Tuning a nanobody against a Curtobacterium head-to-tail adaptor

The target is a head-to-tail adaptor from Curtobacterium, or possibly one domain of it. The nanobody's site spans an acidic strand and neighboring helices and loops.

Target sequence: MPEFEESLRDASPFETAILRDGVITAAELEEAQERKRVCMLDAGIRWKIFDDGTSEGEPVDGSALGSTEDVNATLQRCSRQFDRSVTYLFNEVRRNPEKQDDATITVACLRDAGVVGADYTERRWREENDSGAFAFNQWDPAATQCRLDPLGLWRR

Starting nanobody: QVQLVESGGGSVQPGGSLRLSCVVSGYRLSNPAIGWFRQVPGKGLEWVSGIDLSDGSTYYADSVKGRFTISQDNAKNTVYLQMNSLKPEDTAMYYCAAGRFRDGRFYIGEYWGKGTQVTVSS

Computed backbone of the complex, before any changes:
Amino acid sequence: MPEFEESLRDASPFETAILRDGVITAAELEEAQERKRVCMLDAGIRWKIFDDGTSEGEPVDGSALGSTEDVNATLQRCSRQFDRSVTYLFNEVRRNPEKQDDATITVACLRDAGVVGADYTERRWREENDSGAFAFNQWDPAATQCRLDPLGLWRR
Amino acid sequence: QVQLVESGGGSVQPGGSLRLSCVVSGYRLSNPAIGWFRQVPGKGLEWVSGIDLSDGSTYYADSVKGRFTISQDNAKNTVYLQMNSLKPEDTAMYYCAAGRFRDGRFYIGEYWGKGTQVTVSS
């Protein structure tokens, strides 16, 4: 995949071993996430990754994140070493394993869910995606479903 | 891929104003909130303000209430921080970050900007 090749150009040794064959197994995903979690924990940040692709961190001492020195630098270091691309690429593959056109599958999903009307086009979606300014409520639960799993393959 | 890019920093005198922008790109952003943080070299990050994009709720640290206003422009996929009545202690590198509000607290997610410098001095 072109995305795997792009990620490999600048990958850490750890991620290279996972990405080299173009396949990320569930065990490899879990290992990358666990290595990142431990890296963050060693720096005083408890890191959690959720099924919906979101993640969050909190200081181990219970303080607000604003009291943890250099959280951004820690996150960039731990991500670069263990999970800069693995979680992202795994999610890209499972949402669209046959590499169908993204606008096509997303707009079909949005139409079927009633988030947009029948006259909403793939071209309009591409333009709005490029600008970041959608004509529909992107935070609607149905829109979120179409963003994360437009083909209904893994998310319920 | 999700990116956050800050802009609008600069130098102003005390009492001045600046407007920071955080441009969010990448349609797969799943974190429903954007927060602003600031950092003085050698000190920890301080949360400044946040907005929950799912319902439009806004939040402020006590140190900036009444002086700073956070808002969004969905047409540009941009979050703004209007900073009025600036003080020398507002001098810092300002970062935006994606995250989530839970029980009134901002929990930082994975995506951060590289920062924009704000300097308030005579």

All structures and binding changes here are computational predictions, not observations. Residues are numbered sequentially along each chain, without an antibody numbering scheme. Every substitution is made in the binder, on the running best, which is initially the starting nanobody.

1. Predicted affinity for L53M+R102F+G109Y: a steep decline from the running best. No reliable pose emerges. Originally, binder Leu53 rests on target Trp139, Arg102 forms a salt bridge with target Glu56, and Gly109 grazes target Trp47, Ser55 and Leu75. Lost charge or crowding by tyrosine could be responsible.

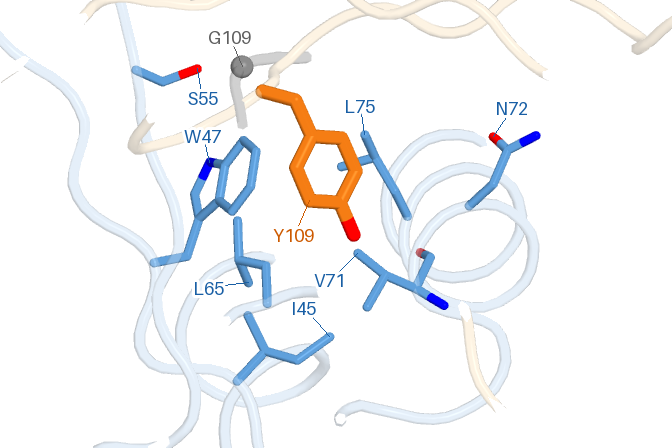
G109Y overlaid on the earlier pose, with the old residue gray, the new one orange and target residues, including Trp47, Ser55 and Leu75, blue. These views use one predicted model apiece and draw its polar contacts as dashes; the description keeps to bonds found in a majority of the models.

2. Summary for R28E+G109V: a large predicted setback. The binder cannot be placed with confidence. Its CDR1 Arg28 had paired with target Glu92 and Asp102, which would probably repel glutamate, though valine's added bulk may also matter.

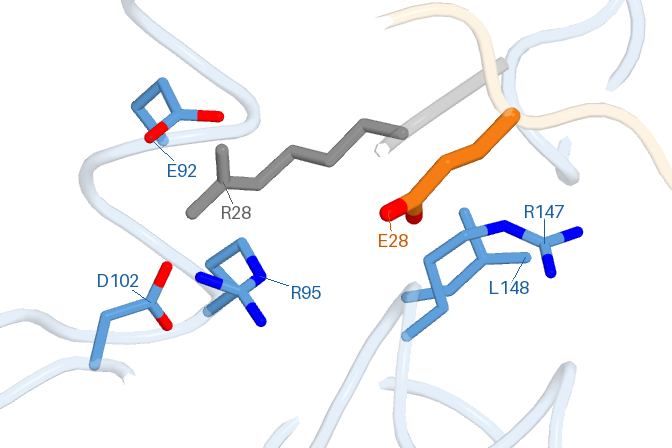
R28E overlaid on the earlier pose near target Glu92, Arg95 and Asp102.

3. The binder with S30G+R105K+Y107F is predicted to bind more avidly than the running best, and replaces it. In CDR3, Lys105 trades arginine's hydrogen bond to the target Ser63 backbone for a salt bridge with target Glu58, while Phe107 preserves packing against target Glu56 and Glu58. In CDR1, Gly30 gives up packing on target Thr54, and Tyr27 gains a backbone hydrogen bond to target Asn129. No substitution can be credited alone.

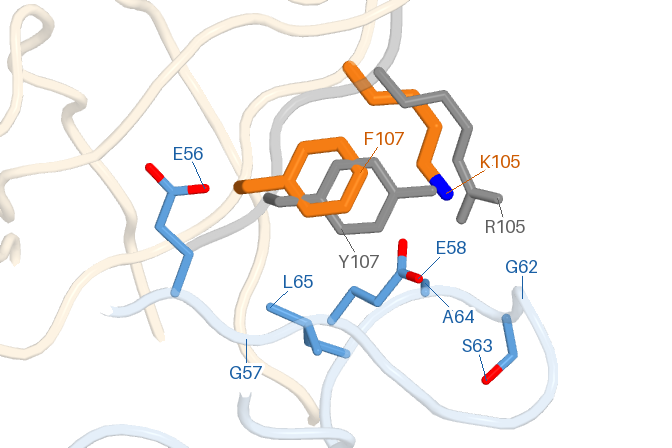
Y107F and R105K beside target Glu56, Glu58 and Ser63.

4. Predicted affinity for L29V+G30A+F107D: a decline from the running best. Binder Asp107 replaces an aromatic ring with a negative charge beside target Glu56 and Glu58, making repulsion a plausible cause. Binder Ala30 adds packing on target Thr54, and position 29 stays in marginal contact.

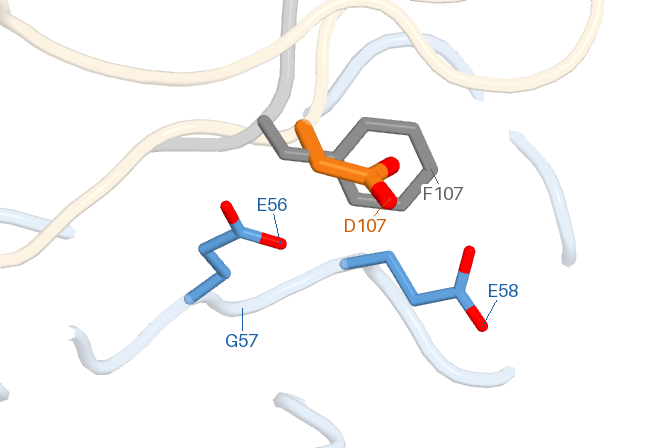
F107D beside target Glu56, Gly57 and Glu58.

5. Summary for N31Q: a neutral change in predicted binding, and not retained. Binder Gln31 still rests on target Thr54 and adds a hydrogen bond to the target Ser55 backbone. However, binder Arg100 loses contacts with target Asp52, Thr54 and Glu56, perhaps cancelling the gain.

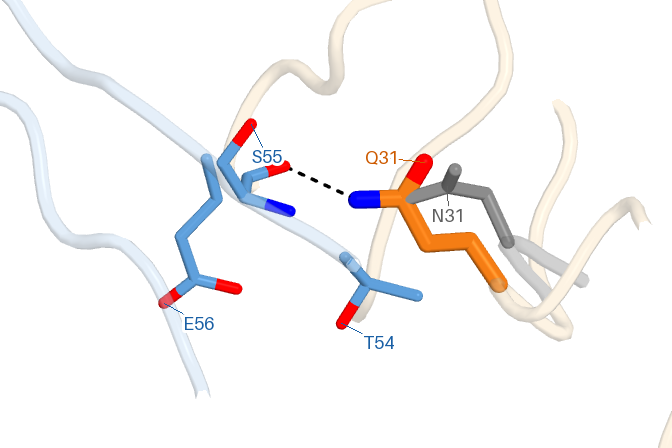
N31Q beside target Thr54, Ser55 and Glu56.

6. The binder with R100N is expected to bind more avidly and becomes the running best. CDR3 Arg100 had salt bridges to target Asp52 and Glu56 and a hydrogen bond to target Thr54; asparagine simply hydrogen-bonds to Glu56. Binder Asn31 exchanges packing on Thr54 for a bond to the target Ser55 backbone. The shorter side chain may let both loops settle better, despite the lost charge.

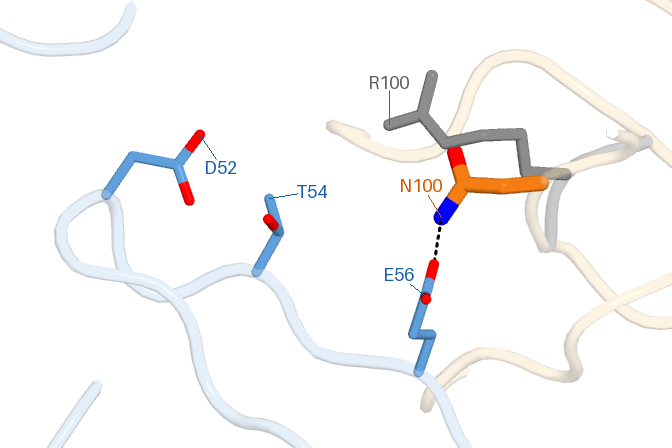
R100N beside target Asp52, Thr54 and Glu56.

7. Predicted affinity for I108L+G109Q: a decline from the running best. Binder Leu108 keeps the backbone hydrogen bond with target Gly57, and Gln109 adds packing on target Thr54 and Ser55. Yet binder Tyr27 loses its hold on target Thr106, Trp125 and Asn129, suggesting that changes in CDR3 can unsettle CDR1.

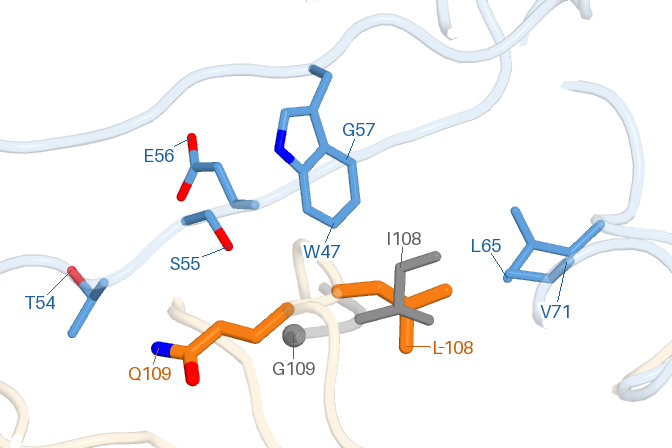
I108L and G109Q near target Thr54, Ser55, Gly57 and Leu65.

8. Summary for G30I: a predicted setback. Where glycine made only glancing contact, isoleucine presses against target Thr54 and Leu148, but binder Tyr27 loses contacts with target Asn129, Phe136 and Ala143. Glycine's small size or backbone freedom may help CDR1 seat itself.

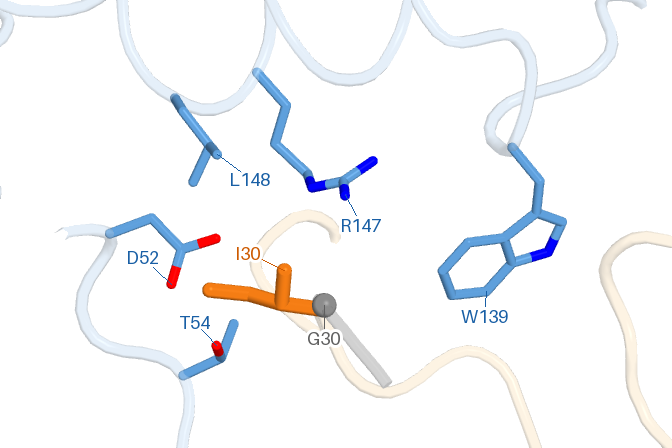
G30I near target Thr54, Trp139 and Leu148.

9. The binder with N31G+K105R is predicted to bind less avidly than the running best. Binder Gly31 loses asparagine's hydrogen bond to the target Ser55 backbone, whereas Arg105 preserves the salt bridge with target Glu58. Position 31 is the likelier cause, although it is not isolated.

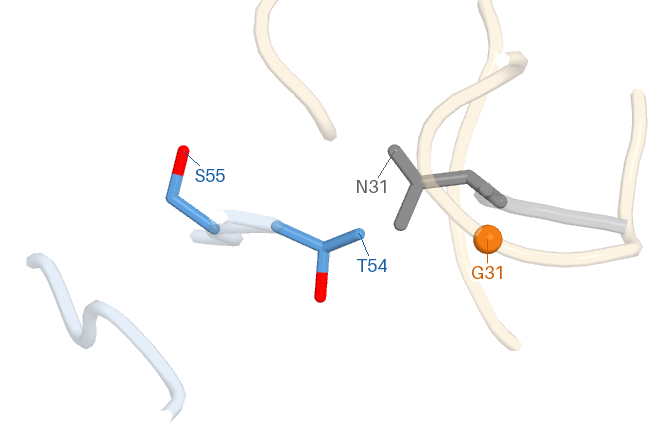
N31G beside target Thr54 and Ser55.

10. Predicted affinity for Y27E+G109A: an improvement, and both substitutions are carried forward. Binder Tyr27 had packed broadly, including against target Trp125, Phe134 and Phe136. Glu27 instead hydrogen-bonds to target Asn129, and the backbones of binder Glu27 and Leu29 bond to target Arg147. These bonds may outweigh the lost packing and the like charge of nearby target Asp102. Binder Ala109 touches as lightly as glycine did, but could also contribute.

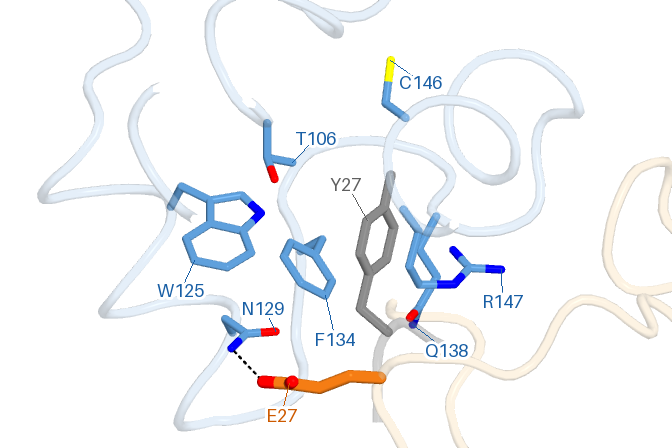
Y27E near target Trp125, Asn129, Phe134 and Arg147.

11. Summary for R102Y+I108K: a large predicted setback. The model finds no dependable pose. Tyrosine cannot keep binder Arg102's salt bridge with target Glu56, and lysine brings a charge to where binder Ile108 lay against hydrophobic target Leu65. Either could be damaging.

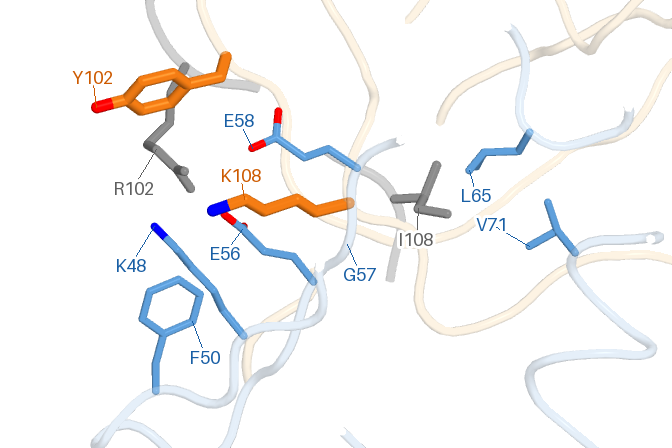
I108K and R102Y overlaid on the earlier pose near target Glu56, Gly57 and Leu65.

12. The binder with I108T is expected to bind far less avidly than the running best. The backbone bond with target Gly57 survives, but packing on target Leu65 disappears, and binder Leu29 loses contacts with target Trp139 and Arg147. Smaller, polar threonine apparently cannot supply the hydrophobic contact this position needs.

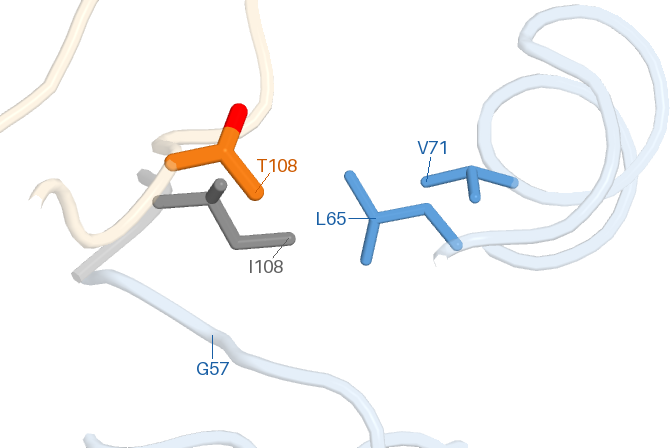
I108T beside target Gly57, Leu65 and Val71.

13. Predicted affinity for R102K+F107L+A109M: a steep decline from the running best. Binder Lys102 still pairs with target Glu56, Leu107 still lies on target Glu56 and Glu58, and Met109 remains in faint contact. CDR1 even gains hydrogen bonds, so the contacts do not explain this result.

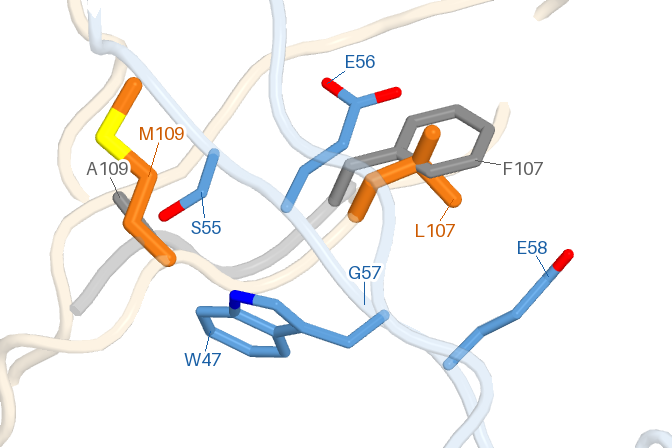
F107L and A109M near target Trp47, Glu56 and Glu58.

14. Summary for S54H+R102N: a large predicted setback. Binder Asn102 loses arginine's salt bridge with target Glu56, binder Asn100 loses its bond to the same residue, and the pose shifts. In CDR2, His54 only brushes the target, as serine did, so the missing arginine is the stronger suspect.

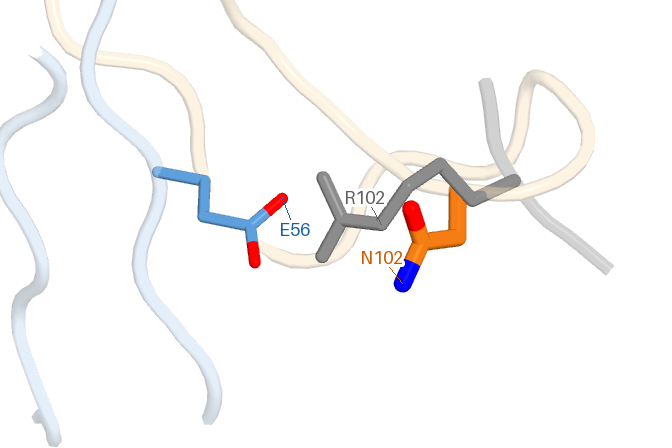
R102N with target Glu56.

15. The binder with N31S+R102P+F107H is predicted to bind less avidly than the running best. Binder Pro102 forfeits the salt bridge with target Glu56, and Ser31 the packing on target Thr54. Binder His107 stops packing on target Glu58 but hydrogen-bonds to Glu56, possibly compensating in part.

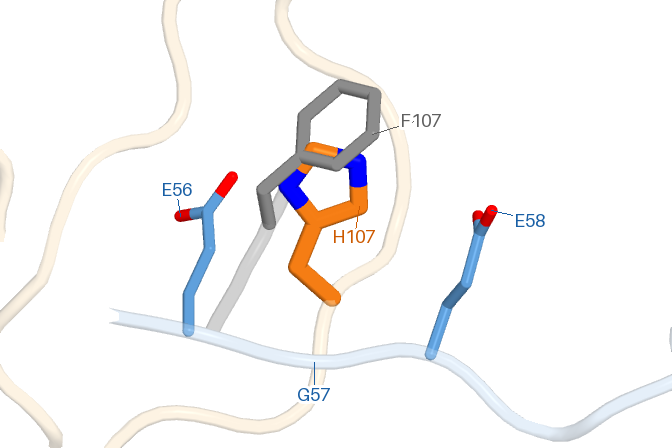
F107H beside target Glu56, Gly57 and Glu58.

16. Predicted affinity for G30N: a steep decline from the running best. Asparagine adds packing on target Thr54 and a hydrogen bond to target Arg147, while binder Leu29 loses its backbone bond to that arginine. As with isoleucine, a side chain here seems to gain contacts at its neighbors' expense.

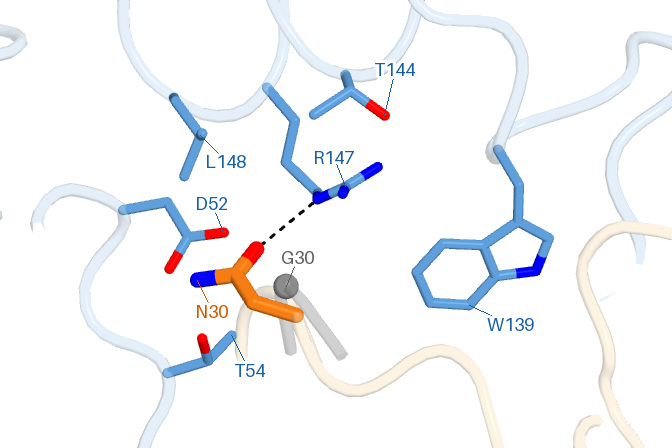
G30N near target Thr54, Trp139 and Arg147.

17. Summary for R28Q+E110Y: a large predicted setback. No convincing pose remains. The substitutions remove the charges that paired binder Arg28 with target Glu92 and binder Glu110 with target Lys36. Glu110 also contacted target Trp47 and Ser79. Either position, or both, may anchor the binder.

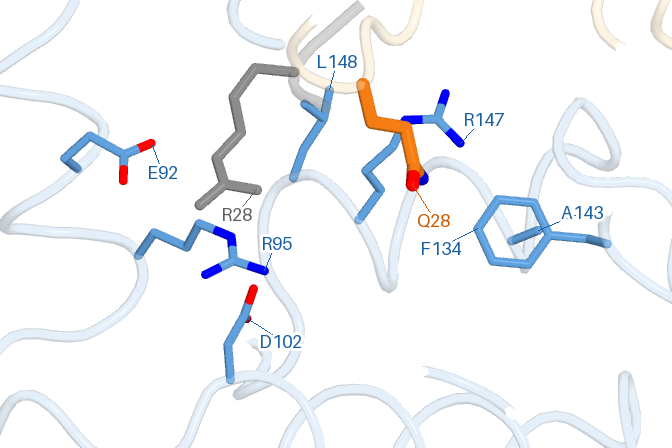
R28Q overlaid on the earlier pose near target Glu92, Arg95 and Leu148.

18. The binder with P32I is expected to bind about as avidly as the running best, which stays unchanged. Proline had no stable target contact, and isoleucine merely skims target Trp139 and Thr144. Binder Asn100 loses its hydrogen bond to target Glu56 without evident net cost.

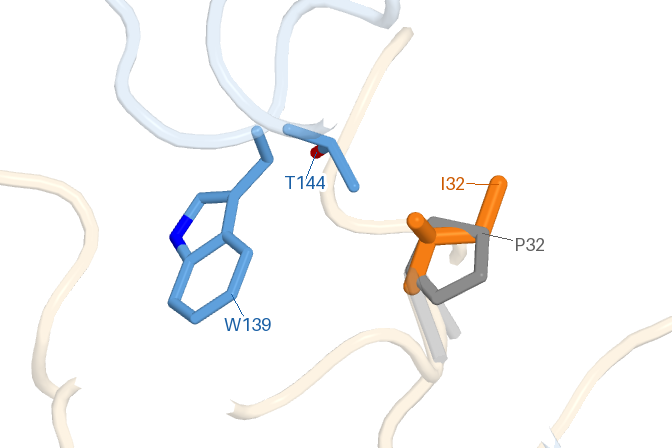
P32I near target Trp139 and Thr144.

The overall best is variant 10, which carries Y27E+S30G+R100N+R105K+Y107F+G109A. It is predicted to bind far better than the starting nanobody, and its interface is modelled with moderate confidence.

Final sequence: QVQLVESGGGSVQPGGSLRLSCVVSGERLGNPAIGWFRQVPGKGLEWVSGIDLSDGSTYYADSVKGRFTISQDNAKNTVYLQMNSLKPEDTAMYYCAAGNFRDGKFFIAEYWGKGTQVTVSS

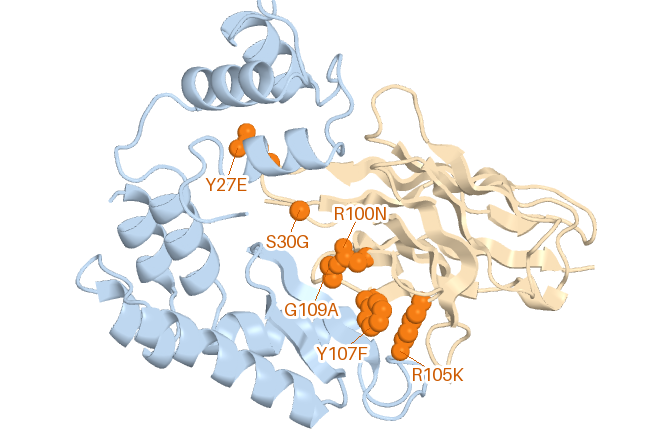
The final complex, with the target pale blue, the binder pale orange and side chains that differ from the start as orange spheres.

Against this target, the predictions favor a CDR3 that pairs its backbone with target Gly57 and sets hydrophobic Ile108 against target Leu65. They also favor small, polar Asn100 over arginine. Binder Arg102 and Lys105 meet target Glu56 and Glu58, with aromatic Phe107 across both, while binder Glu110 pairs with target Lys36. In CDR1, the preferred arrangement has Arg28 facing target Glu92, glycine at position 30, polar Glu27 bonding to target Asn129, and backbone bonds to target Arg147. Hydrophobic binder Val24, Leu29 and Leu53 gather around target Trp139.

The predictions discourage a polar residue at binder position 108, an acid at 28 or 107, a side chain at 30, anything larger than alanine at 109, and replacing Arg102. Of these preferences, only those at 30, 100 and 108 rest on single substitutions; the others are inferred from combined changes or modelled contacts.